# Side-chain swaps in an antibody Fv against a thioredoxin family protein

The target is a thioredoxin family protein from Actinotalea fermentans, possibly a single domain of it, and the binder is an antibody Fv.

Target sequence: MGSDGRVVLYVRAGCHLCATGREVVAGVTEELGVPFNEVDIDVSPSTRSLFGELVPAVTVDGVLVDHWRIDPMRLRRALAGSA

Starting Fv: VH: QVQLQESGPGLVAPSQSLSITCTVSGFSLLIYRINWVRQPPGKGLEWLGMISPFGNTEYNSALKSRLSISKDNSKSQVFLKMNSLHTDDTARYYCARENRTGTFYWGQGTTVTVSS VL: DIVLTQSPASLSASVGETVTITCRASGNIDNYLAWYQQKQGKSPQLLVYYASSLADGVPSRFSGSGSGTQYSLKINSLQPDDFGSYYCQHTSSPYTFGGGTKLEIK

The two are predicted to dock like this:
Amino acid sequence: MGSDGRVVLYVRAGCHLCATGREVVAGVTEELGVPFNEVDIDVSPSTRSLFGELVPAVTVDGVLVDHWRIDPMRLRRALAGSA
Amino acid sequence: QVQLQESGPGLVAPSQSLSITCTVSGFSLLIYRINWVRQPPGKGLEWLGMISPFGNTEYNSALKSRLSISKDNSKSQVFLKMNSLHTDDTARYYCARENRTGTFYWGQGTTVTVSS
Amino acid sequence: DIVLTQSPASLSASVGETVTITCRASGNIDNYLAWYQQKQGKSPQLLVYYASSLADGVPSRFSGSGSGTQYSLKINSLQPDDFGSYYCQHTSSPYTFGGGTKLEIK
Repeated sequence: MGSDGRVVLYVRAGCHLCATGREVVAGVTEELGVPFNEVDIDVSPSTRSLFGELVPAVTVDGVLVDHWRIDPMRLRRALAGSA
Repeated sequence: QVQLQESGPGLVAPSQSLSITCTVSGFSLLIYRINWVRQPPGKGLEWLGMISPFGNTEYNSALKSRLSISKDNSKSQVFLKMNSLHTDDTARYYCARENRTGTFYWGQGTTVTVSS
Repeated sequence: DIVLTQSPASLSASVGETVTITCRASGNIDNYLAWYQQKQGKSPQLLVYYASSLADGVPSRFSGSGSGTQYSLKINSLQPDDFGSYYCQHTSSPYTFGGGTKLEIK
């Protein structure tokens, strides 16, 4: 299972949905044997600008897969389709 | 104030293509998904597909081969195209903003009649 | 895809009565279910989200309940304005809808 940090979860402090989004992303990535990176959007002006109203957001290979209420099936499909 | 307004052709012949434009205001297409739903006369609601803030699309699997959704963020417009129309495609077509809860805020809809 | 089976398809009731409409999912949907009201010639309007949370401005005589695969919308003390069609929706992709329930005055 080759992985190079393809999955990125974007979050922000005080984000009510982010804990649930993290659980979903962690569950799917563990199931599939790949890592994910978590990024606090407020440490970078460009990331804050792009994701400021989308957190939690998950990307695979830079493509937004889902945001707010992250669907585990969408994430699974994105990781399978890239293979 | 959030608004979605659908504009379509009204009457279309079978085998031709349908194009509907959803013009939105009061919110950003860079933040909200837009969904398309149709309702045949006297019948229920059928989800057609959606387009995400970054332009990714998903479609109803039964209709996927005939559907295309795109948008122009600068014009605040979302486009639905459906090919190879049948009379069964006669319906009221809605665009809807997807709220954080996964629920929809609906436009008023536009009626499309597919008839010779 | 999740199939939502809504019951009954139509229902006649009098003002002041209490009615219950059900929505059964073909698989567990974890409360990702909404209820809409649609009046003749109008677009659907949100009543309930996440199975039991009332949308802003919806009267408290409406209530949603359920979990897993079984969900209900209850309307206490029916008012004249409550007659119309009701739809449940799975609020995750693909966004499937129940077949609808037409609530008519008796």

The site centres on a target strand running from Val63 to His67, followed by loop residues Trp68, Arg69 and Asp71. A largely hydrophobic patch of Leu17, Leu50, Phe51, Leu54 and Val55 lies nearby, along with Glu53, and a helix presents Arg74 and Arg77.

All structures and outcomes here are computed predictions, not measurements. The prefixes H: and L: mark the binder's heavy and light chains, and residues without a prefix belong to the target. Numbering is sequential along each chain and follows no antibody scheme.

## CDR-L1, CDR-H1 and their neighbours

Round 1 makes the swap L:Y32Q in CDR-L1, where the tyrosine rests against Arg69. The variant scores above the starting design and is carried forward. The glutamine only grazes Arg69, so the contacts do not explain the gain, though a smaller, flexible side chain may leave the arginine more room.

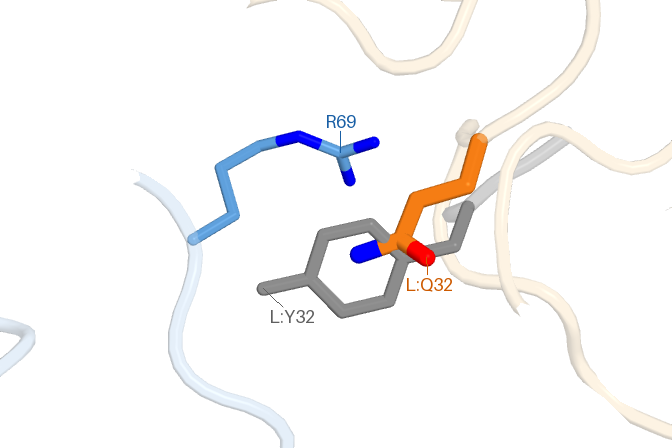
The L:Y32Q swap beside Arg69, with the old side chain in gray, the new one in orange and target residues in blue. Each close-up shows one of several predicted models, with close polar atoms joined by dashes; the text follows the consensus of the predictions, so the two can differ.

Round 2 tries H:I31N in CDR-H1. The isoleucine lies against Glu53 and Trp68, and its backbone forms a hydrogen bond to His67. This variant ranks lower than the best design so far. Asparagine keeps only the Glu53 contact, which suggests that a small polar side chain neither covers the tryptophan nor holds the backbone in place.

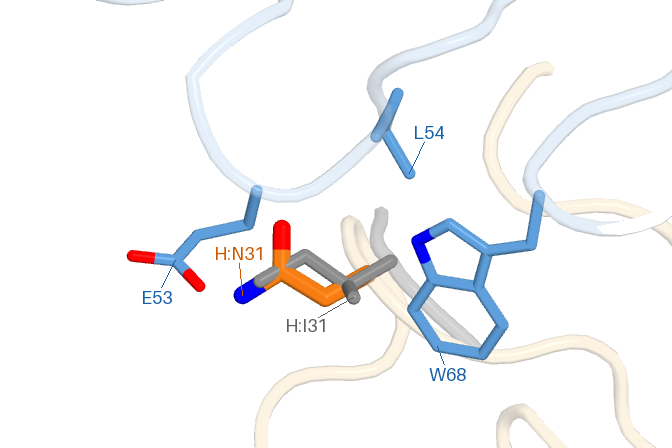
H:I31N with target residues Glu53, Leu54 and Trp68.

Round 3 combines H:Y32W/F54Q. H:Tyr32 contacts Trp68, while H:Phe54 in CDR-H2 nestles among Phe51, Leu54 and Leu64. The pair scores far below the best design so far, and the model cannot place the binder reliably. An amide is probably ill suited to that hydrophobic patch, and tryptophan may be too bulky at H:32, but neither swap can be blamed alone.

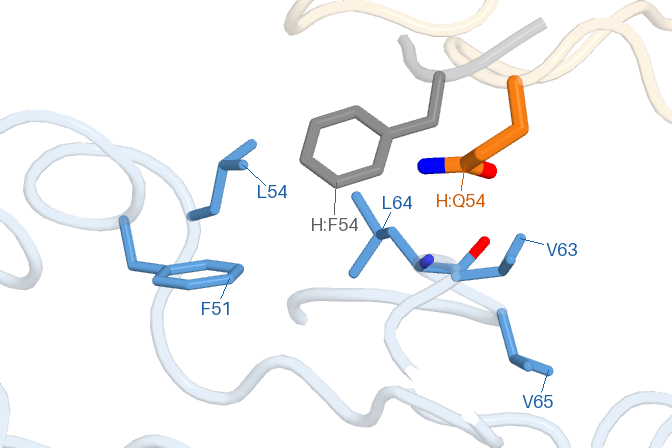
H:F54Q with target residues Phe51, Leu54, Val63, Leu64 and Val65.

In round 4, H:Y32L alone replaces the tyrosine that meets Trp68. The result is a much poorer predicted binder, with no dependable binding geometry. Leucine is hydrophobic but lacks the flat ring and hydroxyl, so the particular shape of tyrosine may matter, either against Trp68 or in supporting its own loop.

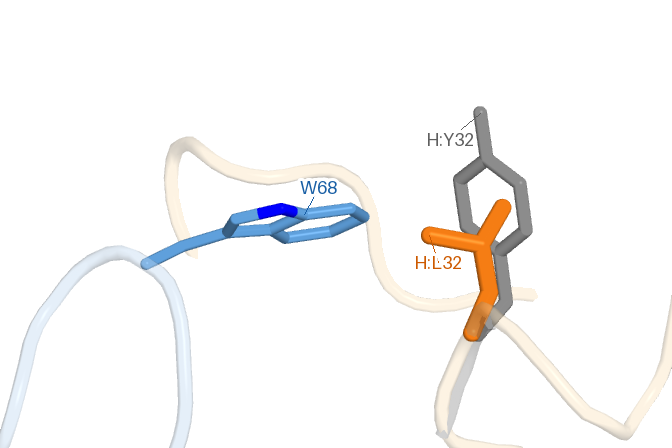
H:Y32L laid onto the earlier design's pose, beside Trp68.

Round 5 pairs H:R33L with L:S92L. H:Arg33 forms a salt bridge with Asp66 and touches His67, while sitting near the like charge of Arg74. L:Ser92 in CDR-L3 only brushes Asp71 at this stage. The double variant ranks lower. H:Leu33 still touches His67, L:Leu92 leans on Asp71, and L:Ser93 gains a backbone hydrogen bond to Asp71. Losing the salt bridge is a plausible cost, although the light-chain swap may contribute too.

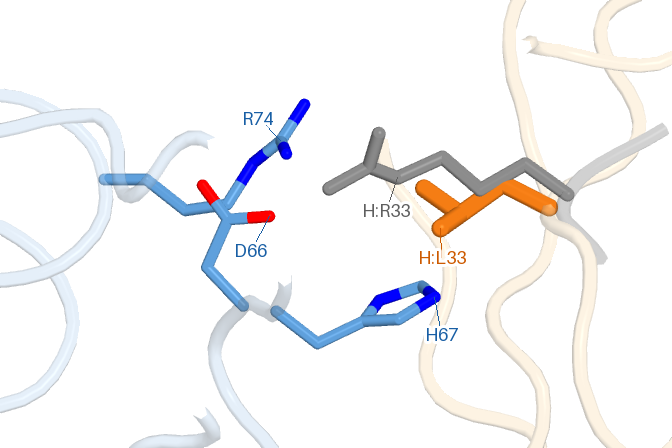
H:R33L with target residues Asp66, His67 and Arg74.

Round 6 returns to the tyrosine beside Trp68 with H:Y32I. It scores far below the best design so far, and the predicted complex is too uncertain to yield contacts. Isoleucine, like leucine, cannot present an aromatic face. Since the tryptophan-containing variant also fares badly, albeit with a second swap, tyrosine is the only residue with support here.

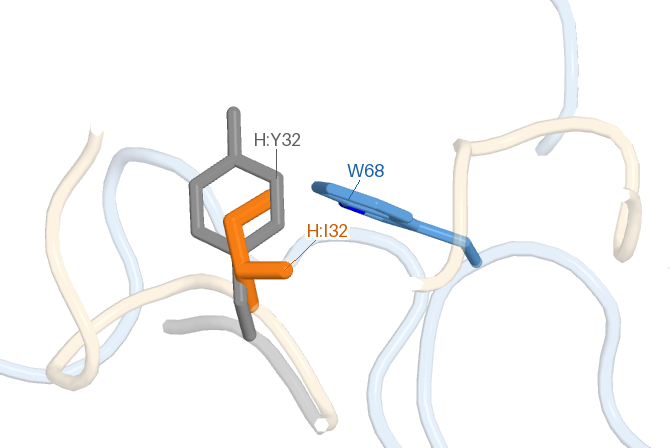
H:Y32I next to the target's Trp68.

## The heavy-chain loops along the strand and Trp68

Round 7 tests H:P53A, replacing a CDR-H2 proline that sits against Leu64 and His67. The design ranks much lower, and its placement on the target becomes unreliable. Alanine offers less surface and frees a backbone that proline restrains, which could also unsettle the neighbouring H:Phe54.

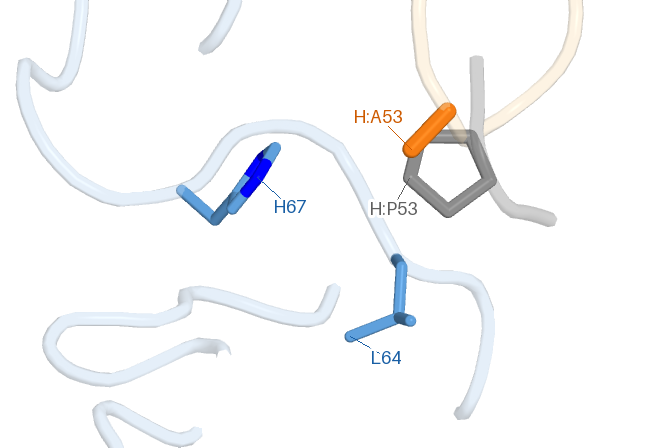
H:P53A with target residues Leu64 and His67.

In round 8 the swap is H:R100F in CDR-H3, where the arginine lies along Leu17 and Trp68. This is a far poorer predicted binder, for which no trustworthy pose emerges. Although both partners are hydrophobic, a rigid ring may not fit where a long, flexible chain does. Arginine can also offer a cation–π interaction to tryptophan, which phenylalanine cannot.

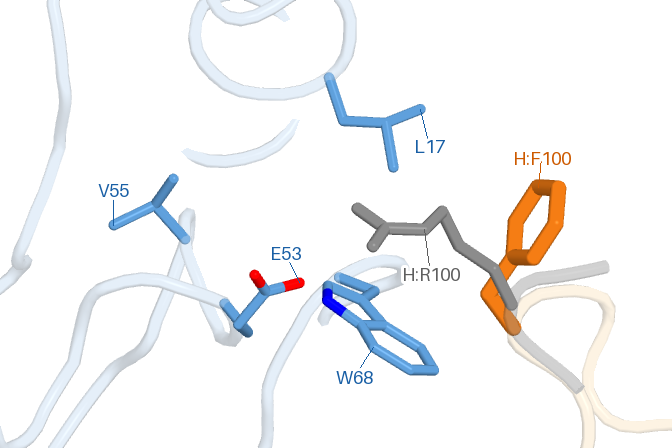
H:R100F with target residues Leu17, Glu53, Val55 and Trp68.

Round 9 introduces H:I31K at the isoleucine that touches Glu53 and Trp68 and bonds through its backbone to His67. The variant scores far below the best design so far. With the binding mode uncertain, there is no evidence that lysine pairs with Glu53. The position seems to call for compact hydrophobic packing despite the nearby acid.

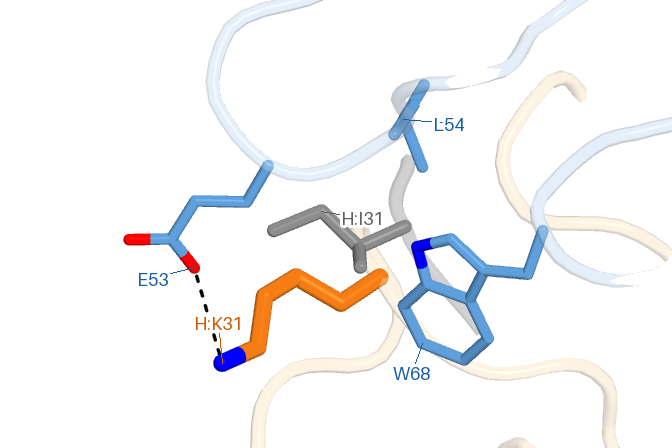
H:I31K with target residues Glu53, Leu54 and Trp68.

Round 10 makes H:S52Q in CDR-H2, at a serine with no persistent target contact. The design ranks higher and becomes the best design so far. The glutamine forms a hydrogen bond to the backbone of Val65, and H:Asn56 now also touches Val63. The longer side chain probably reaches a polar group on the strand that serine is too short to engage.

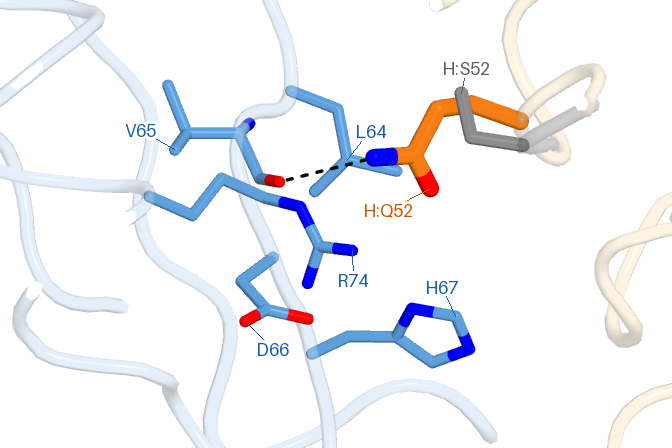
H:S52Q with target residues Leu64, Val65, Asp66, His67 and Arg74.

Round 11 joins H:N56L/G102E. H:Asn56 touches Val63 and forms a hydrogen bond to the Leu64 backbone, whereas H:Gly102 in CDR-H3 has no regular partner on the target. Together the swaps give a better predicted binder, and both are kept. H:Leu56 gives up the hydrogen bond but covers Val63 and Val65, and H:Glu102 settles against Arg69. Leucine suits the two valines and an acid suits the arginine, although no salt bridge appears. Either swap, or both, could account for the gain.

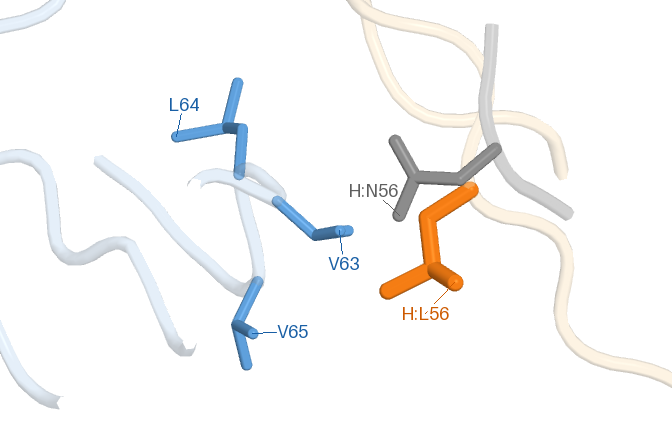
H:N56L with target residues Val63, Leu64 and Val65.

Round 12 tries H:E98F at a CDR-H3 glutamate that has only marginal contact with Trp68. The variant ranks far lower, and the model finds no convincing way to seat it. Target contacts do not account for so large a loss. A bulky ring might instead disturb the loop that carries H:Arg100 and H:Glu102.

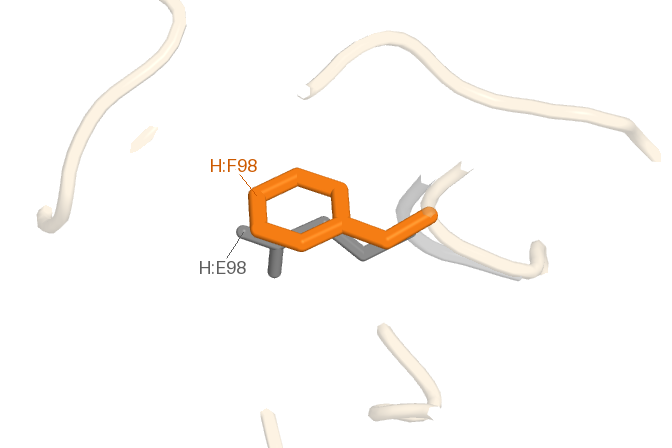
H:E98F laid onto the earlier design's pose, with no target residue close enough to be drawn.

## The Arg74 and Arg77 helix and CDR-H1

Round 13 makes L:Y95D in CDR-L3, where the tyrosine forms a hydrogen bond to Arg74. It scores about level with the best design so far and is not adopted. The aspartate makes no lasting target contact. L:Ser93, however, gains a backbone hydrogen bond to Asp71, a contact with Arg74 and a hydrogen bond to Arg77, which may offset the lost interaction.

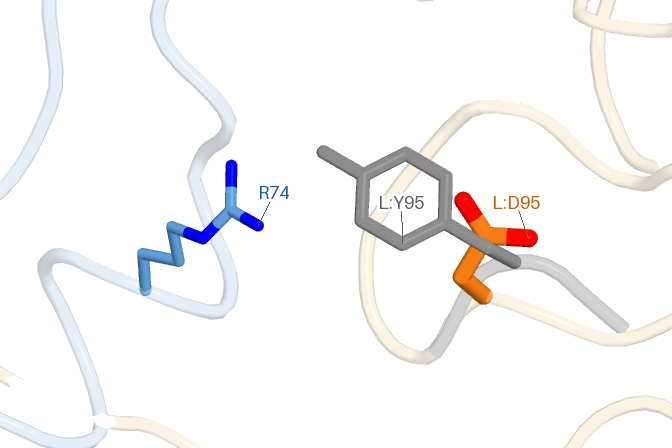
L:Y95D beside the target's Arg74.

Round 14 tests H:I31M, again replacing the isoleucine that meets Glu53, His67 and Trp68. The outcome is a poorer predicted binder. Methionine retains all of these contacts, including the backbone hydrogen bond, so they do not explain the drop. Taken with asparagine and lysine, it suggests that the branched, less flexible shape of isoleucine matters as well as its hydrophobicity.

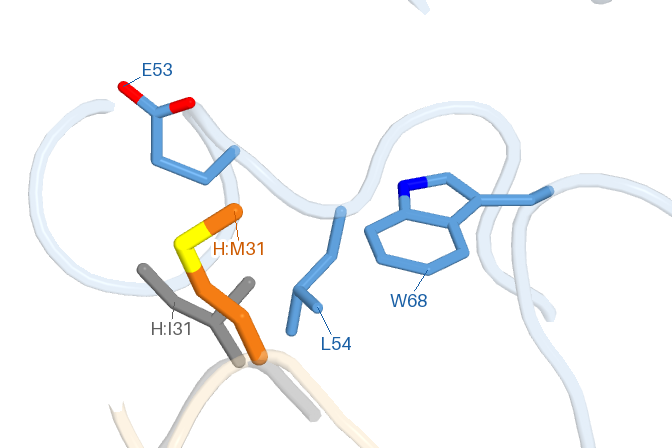
H:I31M with target residues Glu53, Leu54 and Trp68.

In round 15, H:E58D shortens a CDR-H2 glutamate that lies against Arg74 and forms a salt bridge with it. The variant scores below the best design so far. Aspartate pairs with Arg77 instead and loses Arg74. Because the charge is unchanged, the extra reach of glutamate is the likely advantage.

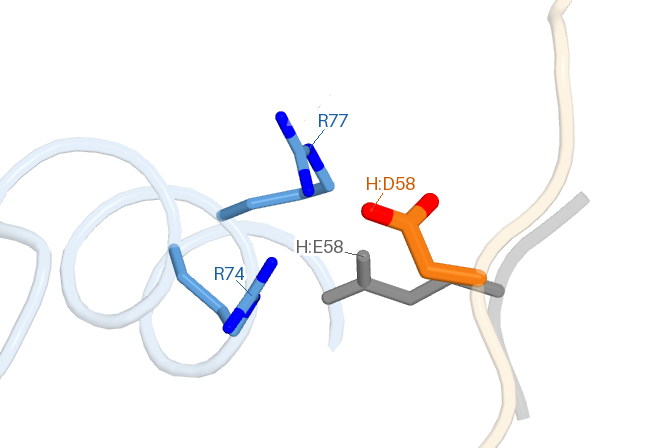
H:E58D with target residues Arg74 and Arg77.

Round 16 makes H:R33K, at the arginine that bridges to Asp66, touches His67 and lies close to Arg74. This design ranks higher and is carried forward. Lysine keeps the salt bridge, loses the His67 contact and remains near Arg74. Its smaller charged group may fit more easily between Asp66 and Arg74 while preserving the ion pair that the leucine variant lacks.

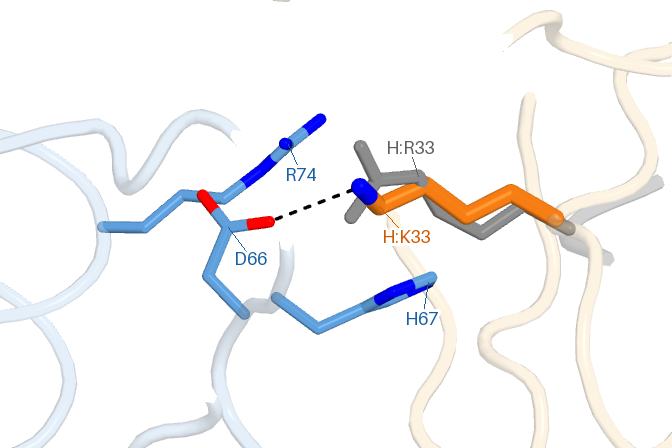
H:R33K with target residues Asp66, His67 and Arg74.

## The interface as a whole

The best design overall comes from round 16 and carries H:R33K/S52Q/N56L/G102E and L:Y32Q. It ranks far higher than the starting design, and its interface is predicted with confidence.

Final Fv: VH: QVQLQESGPGLVAPSQSLSITCTVSGFSLLIYKINWVRQPPGKGLEWLGMIQPFGLTEYNSALKSRLSISKDNSKSQVFLKMNSLHTDDTARYYCARENRTETFYWGQGTTVTVSS VL: DIVLTQSPASLSASVGETVTITCRASGNIDNQLAWYQQKQGKSPQLLVYYASSLADGVPSRFSGSGSGTQYSLKINSLQPDDFGSYYCQHTSSPYTFGGGTKLEIK

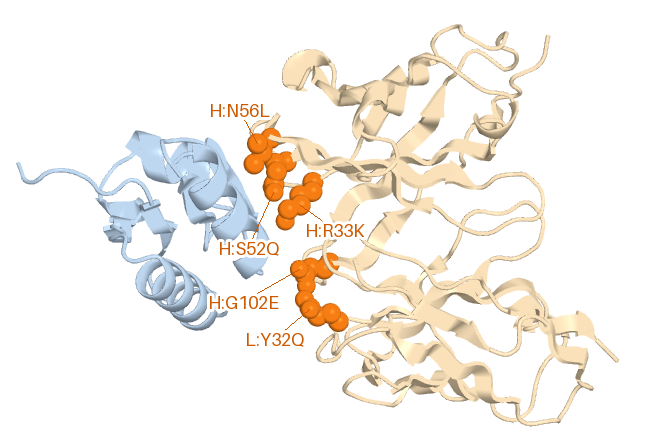
The whole final complex, with the target in pale blue, the binder in pale orange and side chains that differ from the start as orange spheres.

The predictions favor an interface carried mainly by the heavy chain. Around Trp68, they prefer branched, hydrophobic H:Ile31, aromatic H:Tyr32 and long, flexible H:Arg100. Along the strand, rigid H:Pro53 sits against Leu64 and His67, and H:Gln52 has the length to bond to the Val65 backbone. Hydrophobic H:Phe54 covers Leu50, Phe51, Leu54 and Leu64, and H:Leu56 covers Val63, though neither position is tested alone.

At the charged residues, the predictions favor lysine at H:33 for Asp66 and glutamate at H:58, which reaches both Arg74 and Arg77 in the final model. Arg69 is met by H:Glu102 and by a hydrogen bond from L:Tyr50, with glutamine preferred to tyrosine at L:32. L:Ser92 and L:Tyr95 add hydrogen bonds to Asp71 and Arg74, although the tyrosine appears replaceable.

The changes to avoid, by these predictions, are polar, charged or more flexible replacements for H:Ile31, aliphatic residues at H:32, alanine at H:53, phenylalanine at H:98 or H:100, and a shorter acid at H:58. Removing the positive charge at H:33 is probably unfavorable as well.